# Fitting a minibinder to a charged and hydrophobic site on DNA primase

A site that mixes exposed hydrophobic groups with charged side chains poses two problems: a binder must cover the greasy patches, and it must not strand the neighboring charges without water or a partner. This site, on DNA primase from Legionellales (possibly a single domain), has aromatic rings and methionine alongside lysines, arginines and aspartates.

Target sequence: MRNKMNRFKKKFNRDSLPNPGQYFREQGLKLTGGGEWKSALCPFHADTNPSLRLRLDSGGFRCMSCGVHGGDVLAFHMQLYKIDFITAAKQLGAWEDRP

Starting binder, 78 residues: SEEIEGLINYLEDVLDKGYSKEEYEGFAEMALKVLAKLGAKAPPPPPPPPPPPPGASPQEYKEFMRYLIELMEEILEQ

In silico complex, binder last:
């Protein structure tokens, strides 16, 4: 049963995540290609060919070489910096920090 | 648990959107990994079912995510 929103104050808000294109550029990625999936050198392994595929609408990503993948910039941030869900959400501005 | 509440919000934010199967796969897998780490620290809830296999449809991943939300809501009520 889908519960009432009134039961929980929202902790995570997707609308507060940074714009994916800006986020990826801030991580030093150089994006190429004109399709839905852009290409870049993968920061998760020693990459000499642009094996990382990225979507700028969602931030979804997948490396065709090492297999790392995720659905958005939050997942990217967690895996790149090896940090947990709450920490990454806070760093990206998507966590409601209520006392 | 704040992390469980946040994870419910995370999944609810994407559930009825038009993401690709690759994106829904990513959402579901990330949520499962977070939940599994929480289970290792507390009296475990019933184990969640395995995720859909690679290449499953967006709808299969969405149904898995709905189940995870229900499981997490039950955890919060305990």
């Amino acid at each position: 049963m889908r519960n009432k929103m009134n039961r929980f104050k929202k902790k995570f808000n997707r609308d507060s995540l940074p714009n994916p294109g800006q986020y990826f550029r801030e991580q030093g990625l150089k994006l190429t290609g004109g399709g839905e999936w852009k290409s870049a050198l993968c920061p998760f392994h020693a990459d000499t060919n642009p094996s990382l595929r990225l979507r700028l609408d969602s931030g979804g990503f997948r490396c065709m070489s090492c297999g790392v993948h995720g659905g958005d910039v939050l997942a990217f941030h967690m895996q790149l910096y090896k940090i947990d869900f709450i920490t990454a959400a806070k760093q990206l501005g998507a966590w409601e920090d209520r006392p | 648990s704040e992390e469980i509440e946040g994870l419910i919000n995370y999944l609810e934010d994407v559930l009825d959107k038009g993401y690709s199967k690759e994106e829904y796969e990513g959402f579901a897998e990330m949520a499962l990994k977070v939940l599994a780490k929480l289970g290792a620290k507390a009296p475990p809830p019933p184990p969640p079912p395995p995720p859909p296999p690679p290449g499953a449809s967006p709808q299969e991943y969405k149904e898995f995510m709905r189940y995870l939300i229900e499981l997490m809501e039950e955890i919060l009520e305990q």

All structures and outcomes here were computed with a structural model, so they are plausible predictions that no experiment has checked. Each trial was compared with the best design so far, called the working design. Target residues are labeled as such, and all others belong to the binder.

## Trial 1

G6Y and V14W enlarged two residues in helix 1. G6 had grazed target K11, F12, F85 and W95, and V14 had rested on target R14. The pair was predicted to diminish binding sharply and was dropped. No reliable pose emerged, perhaps because one or both rings lacked room.

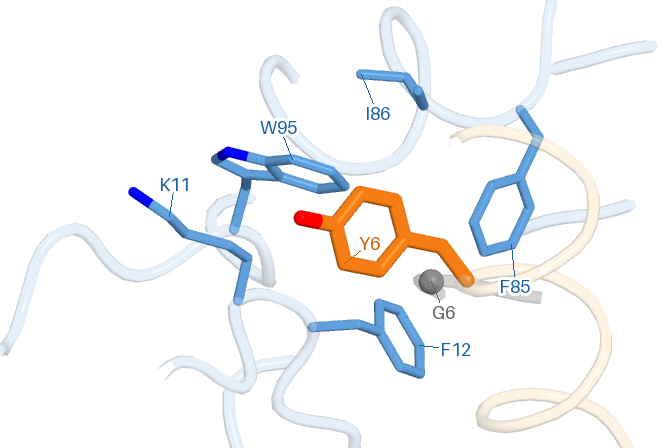
G6Y near target K11, F12, F85 and W95, with the old side chain gray, the new one orange and target residues blue. These views use one predicted model apiece and draw its polar contacts as dashes; the description keeps to bonds found in a majority of the models.

## Trial 2

The swaps were V14A, D16K, E23T and F27I. V14 had touched target R14, D16 had no steady partner, and F27 had covered target G71 and D72. E23 had bonded to target R55 and S58 but lay near the like charge of target D57.

The set was expected to enhance affinity, and all four swaps entered the working design. T23 kept the hydrogen bond to target S58 and joined I27 against target G71. A14 only brushed target R14, while K17 gained a salt bridge with target D15. Smaller side chains and relief from acid–acid repulsion may have outweighed the lost bridge to target R55 and K16's new proximity to target K10.

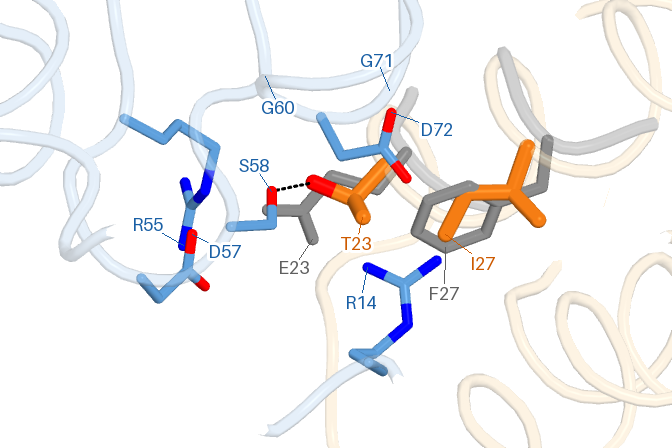
E23T and F27I among target R55, D57, S58, G71 and D72.

## Trial 3

E2L and L7E changed helix 1 residues that had touched target W95 and F85, respectively. Together they were expected to hurt, and neither was kept. L2 added contact with target K11, but E7 set a carboxylate against target F85, a ring that V34 no longer reached. Shielding that charge from water was a plausible cost.

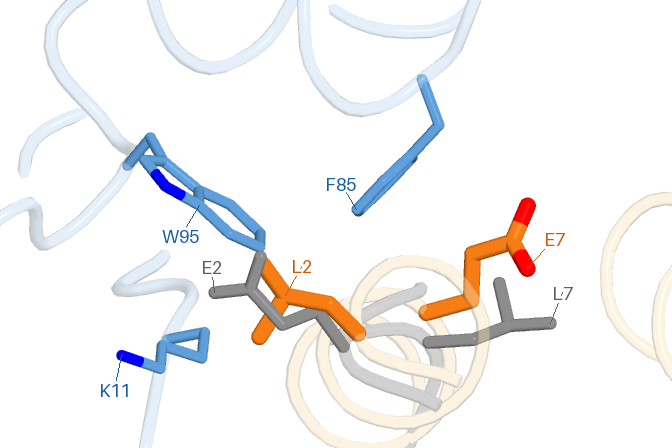
E2L and L7E beside target K11, F85 and W95.

## Trial 4

E3K, E5Q, S20L and E22A came together. E3 had touched target I86, and E5 target F8 and K11; S20 had skimmed target R55, and E22 had leaned on target W37. A large drop in affinity was predicted, so the set was discarded. The model could not place the binder with confidence. Losing three acids against a lysine- and arginine-rich target may have contributed.

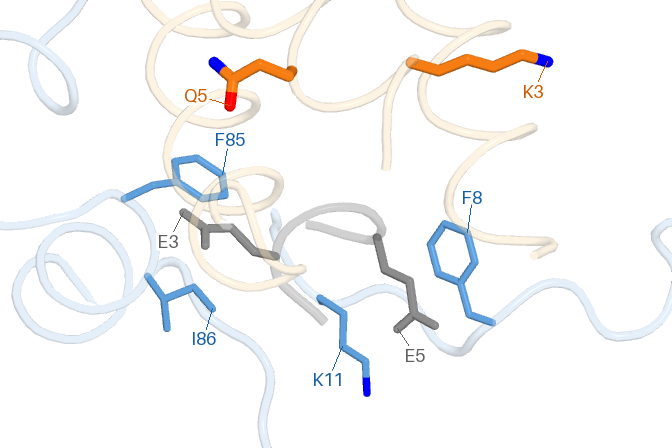
E3K and E5Q overlaid on the working design's pose, near target F8, K11 and I86.

## Trial 5

Of the residues changed by V34M, L38A and P45Q, only V34, in helix 2, had a steady partner, target F85. The trio was predicted to boost binding and was carried forward. M34 stayed on that ring, M30 shifted from target L74 to A75, and E3 left target I86. Flexible methionine may have fitted the hydrophobic patch better, although A38 and Q45 could have acted indirectly.

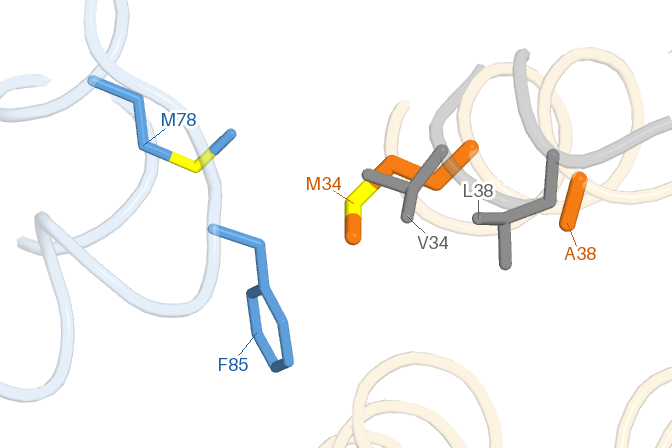
V34M and L38A, with target M78 and F85.

## Trial 6

E2L returned alongside E73I. E2 had lain against target W95, and E73, in helix 3, against target M5. Predicted binding hardly moved, and the working design stood. Both contacts survived, and L2 also reached target K11. Extra hydrophobicity apparently offered little here, which cast more suspicion on L7E in trial 3.

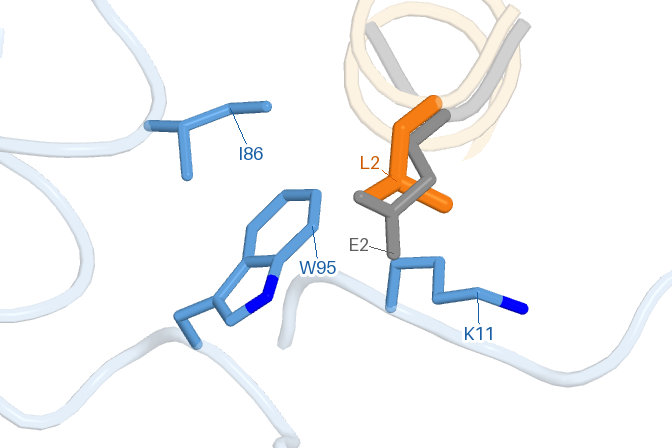
E2L near target K11, I86 and W95.

## Trial 7

This trial combined L7M, Y19N and E77D. L7 had lightly touched target F85, the loop residue Y19 had spread across target R14, D57 and S58, and E77 had no steady partner. The swaps were expected to reduce affinity and were rejected. M7 settled onto target F85, but N19 barely reached target R14 and S58. A short amide probably could not replace the broad tyrosine ring.

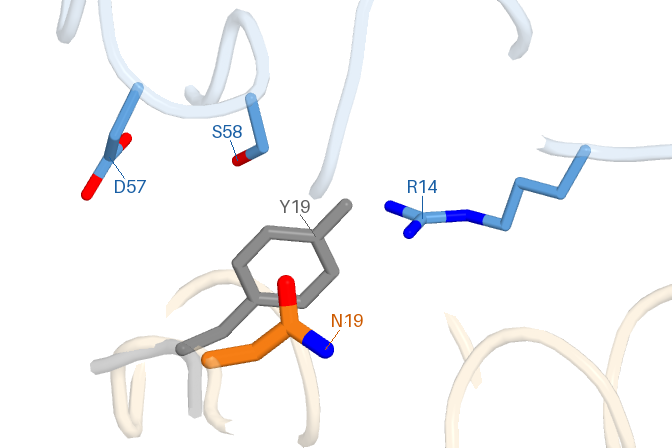
Y19N beside target R14, D57 and S58.

## Trial 8

G6A, T23E, I27H and E73Q were applied. G6 had sat lightly against target F85 and its neighbors, T23 had hydrogen-bonded to target S58, and I27 and E73 had touched target G71 and M5, respectively.

The combination was expected to hurt badly and was set aside. E23 recovered the bridge to target R55 but again approached target D57, while H27 met target G71 and D72. A6 pressed on target F85 and W95, and E5 and N9 lost their bonds to target K11. Even a methyl group may have displaced helix 1, though renewed repulsion was another candidate.

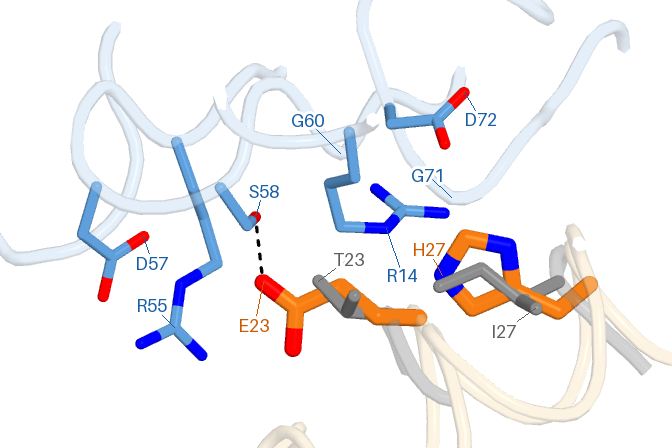
T23E and I27H among target R55, D57, S58, G71 and D72.

## Trial 9

The swaps were E5M, Y10N, E12K and I27T. E5 had formed a salt bridge with target K11. Y10 had nestled among target F12, L74 and F85 while hydrogen-bonding to target D72. E12 had no steady partner, and I27 had covered target G71. Binding was predicted to diminish greatly, and nothing was kept. No dependable pose remained, plausibly because both the bridge and the central ring were gone.

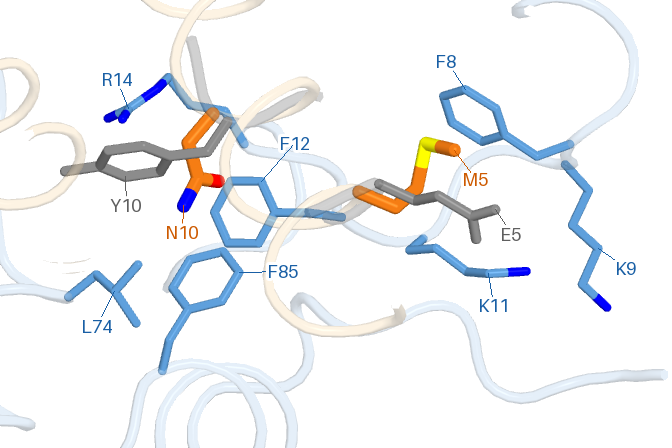
Y10N and E5M overlaid on the working design's pose, near target K11, F12, L74 and F85.

## Trial 10

I27M accompanied P58E, F64Y and E77A in helix 3. Only I27 had held a steady contact, with target G71. Affinity was expected to stay about level, so none was adopted. M27 reached target G71 and D72, while T23 traded its bond to target S58 for contact with target G71. These small changes may have canceled.

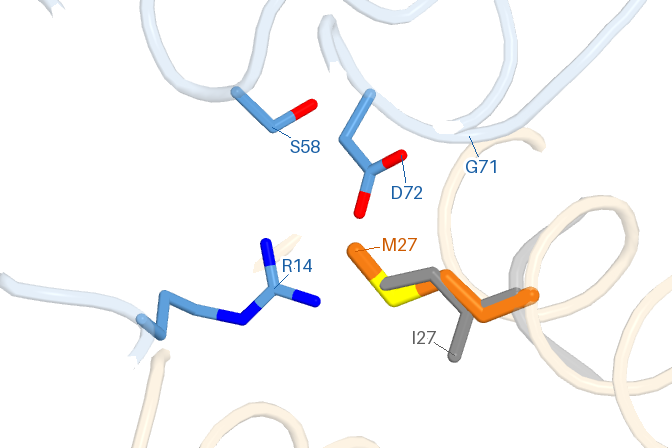
I27M near target S58, G71 and D72.

## Trial 11

E12Y and S20Y introduced two tyrosines. E12 had no regular partner, whereas S20 had hydrogen-bonded to target R55. The pair was expected to reduce affinity severely and was abandoned. No credible pose was found; a ring may have been too bulky for the loop at position 20.

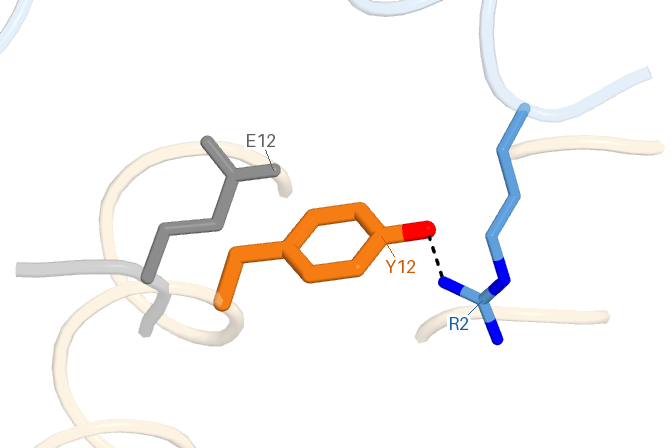
E12Y with target R2.

## Trial 12

L32A and F64Y altered residues in helices 2 and 3 that had no steady target contact. These swaps were expected to help, and both joined the working design. Neither new side chain engaged the target, although T23 gained contact with target G71. The contacts did not explain the improvement.

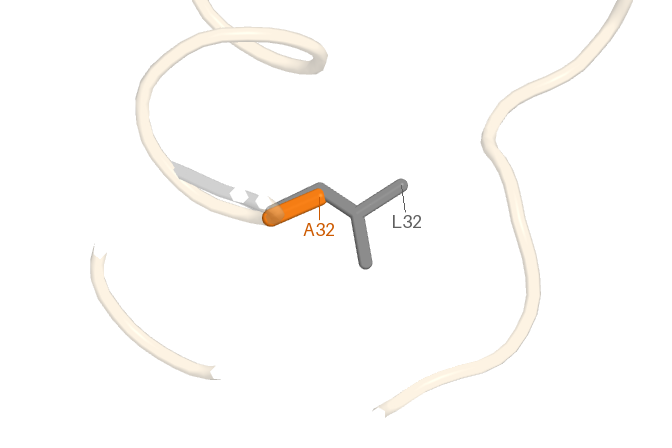
L32A, with no target residue close enough to draw.

## Trial 13

Y10F, E29A and L76R were tried together. Y10's hydroxyl had bonded to target D72, E29 had bonded to target H69, and L76 had rested on target F8. A steep loss of binding was predicted, and the variant was discarded. Its pose was uncertain. The missing hydroxyl may have mattered, but so might the other lost bond or the added charge.

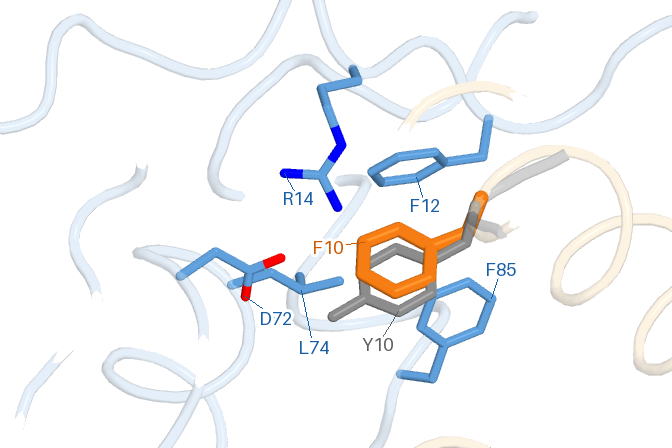
Y10F overlaid on the working design's pose, among target F12, D72, L74 and F85.

## Trial 14

M34T came with K62R and E77A. M34 had touched target F85, and the other two had no steady partners. The set was expected neither to help nor to hurt, and was not retained. T34 still met target F85, now joined by L7 and M30, which may have compensated for its smaller size.

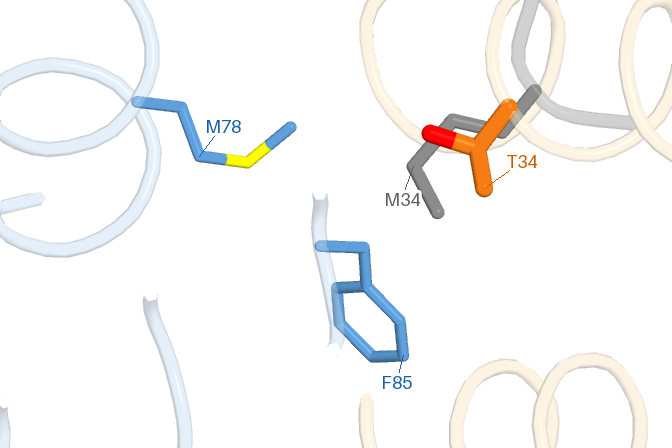
M34T beside target M78 and F85.

## Trial 15

E5T, Y10Q and I27G removed the bridge to target K11, the ring bonded to target D72 and the side chain covering target G71. They were predicted to diminish binding drastically and were dropped. The binder had no convincing placement, consistent with losing support on two helices at once.

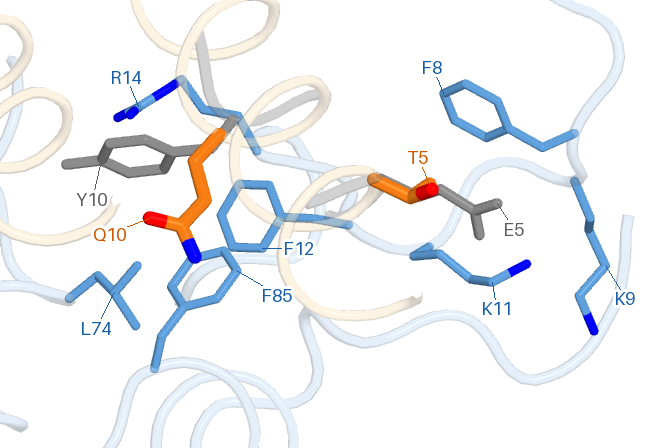
Y10Q and E5T overlaid on the working design's pose, near target K11, F12, L74 and F85.

## Trial 16

M34W changed a contact with target F85, and E77V a residue without a steady partner. Expected affinity was essentially unchanged, leaving the working design in place. W34 spanned target M78, D84 and F85, suggesting room for bulk but little reward for it.

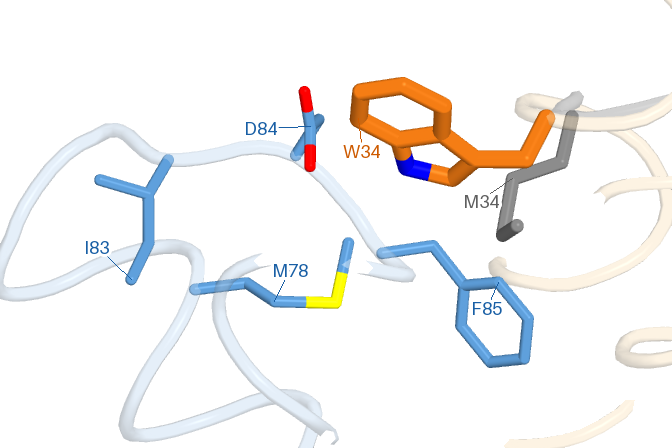
M34W against target M78, D84 and F85.

## Trial 17

E29Y and M34L replaced the partners of target H69 and F85, respectively. The model predicted similar binding, and neither swap was kept. Y29 lay against target H69, and L34 touched target M78 and F85. Surface contact seemingly could stand in for E29's hydrogen bond.

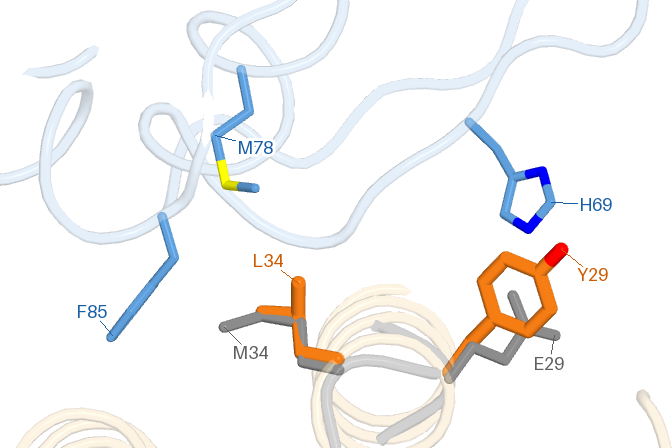
M34L and E29Y near target H69, M78 and F85.

## Trial 18

S20Y was paired with E77G. S20 now only grazed target R55, and E77 had no steady contact. The pair was expected to hurt greatly and was rejected. Again no trustworthy pose appeared. Sharing S20Y with trial 11 pointed toward that swap, although glycine could also have loosened helix 3.

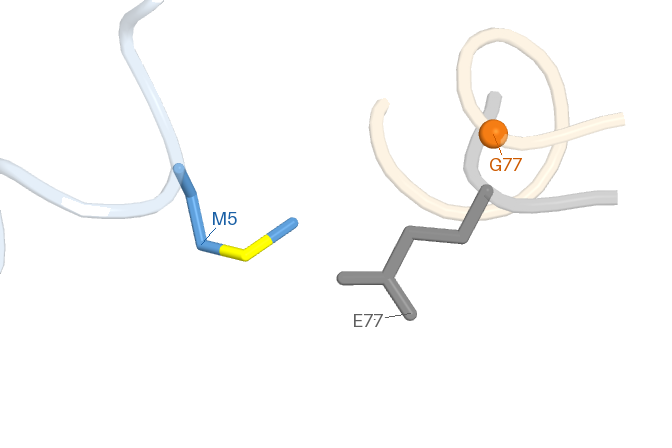
E77G overlaid on the working design's pose, with target M5.

## Trial 19

E2L, E5Y, G6L and D13Q all lay in helix 1. E2 had touched target W95, and G6 had skimmed the adjoining surface. E5 and D13 had formed salt bridges with target K11 and K10, respectively.

The swaps were expected to reduce affinity and were not kept. L2 and L6 both met target I86 and W95, Y5 turned to target M5, and Q13 bonded to the backbone of target F12 and R14. The new contacts probably could not repay the loss of both bridges and N9's bond to target K11.

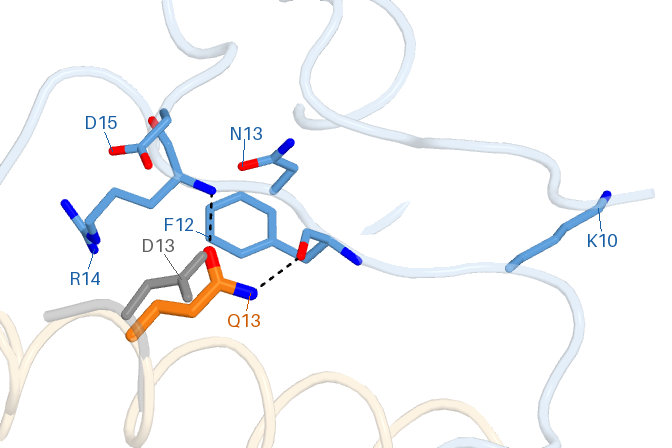
D13Q near target K10, F12 and R14.

## The final design

The best design came from trial 12 and carried V14A, D16K, E23T, F27I, L32A, V34M, L38A, P45Q and F64Y. It was predicted to bind far better than the start, with a confidently modelled interface.

Final binder: SEEIEGLINYLEDALKKGYSKETYEGIAEMAAKMLAKAGAKAPPQPPPPPPPPPGASPQEYKEYMRYLIELMEEILEQ

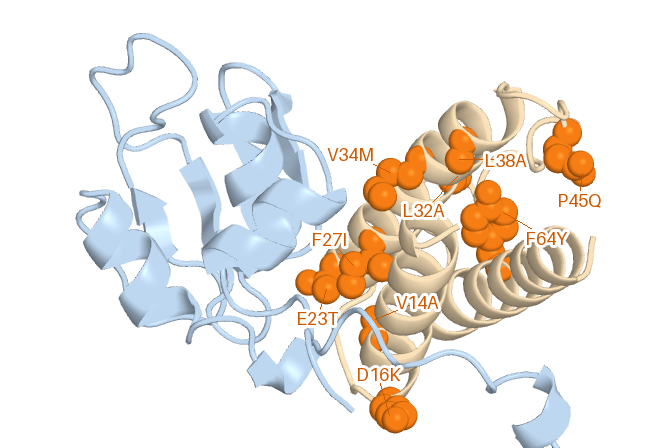
The final complex, with the target pale blue, the binder pale orange and side chains that differ from the start as orange spheres.

## What this target wants

No swap was tested alone, so these preferences are inferences. In helix 1, the predictions favor tyrosine at 10, with its ring among target F12, L74 and F85 and its hydroxyl on target D72. They also favor acids at 5 and 13 for target K11 and K10, and glycine at 6. N9, never varied, bonded to the target backbone.

Further along, they favor a broad ring at 19 over target R14, a small residue at 20, a small neutral hydrogen-bonding residue at 23 for target S58, and a hydrophobic side chain at 27 over target G71. Position 34 accepted uncharged side chains of many sizes against target F85.

The predictions argue against enlarging positions 6 or 20, placing an acid against target F85 or beside target D57, and trading the lysine salt bridges for more hydrophobic contact.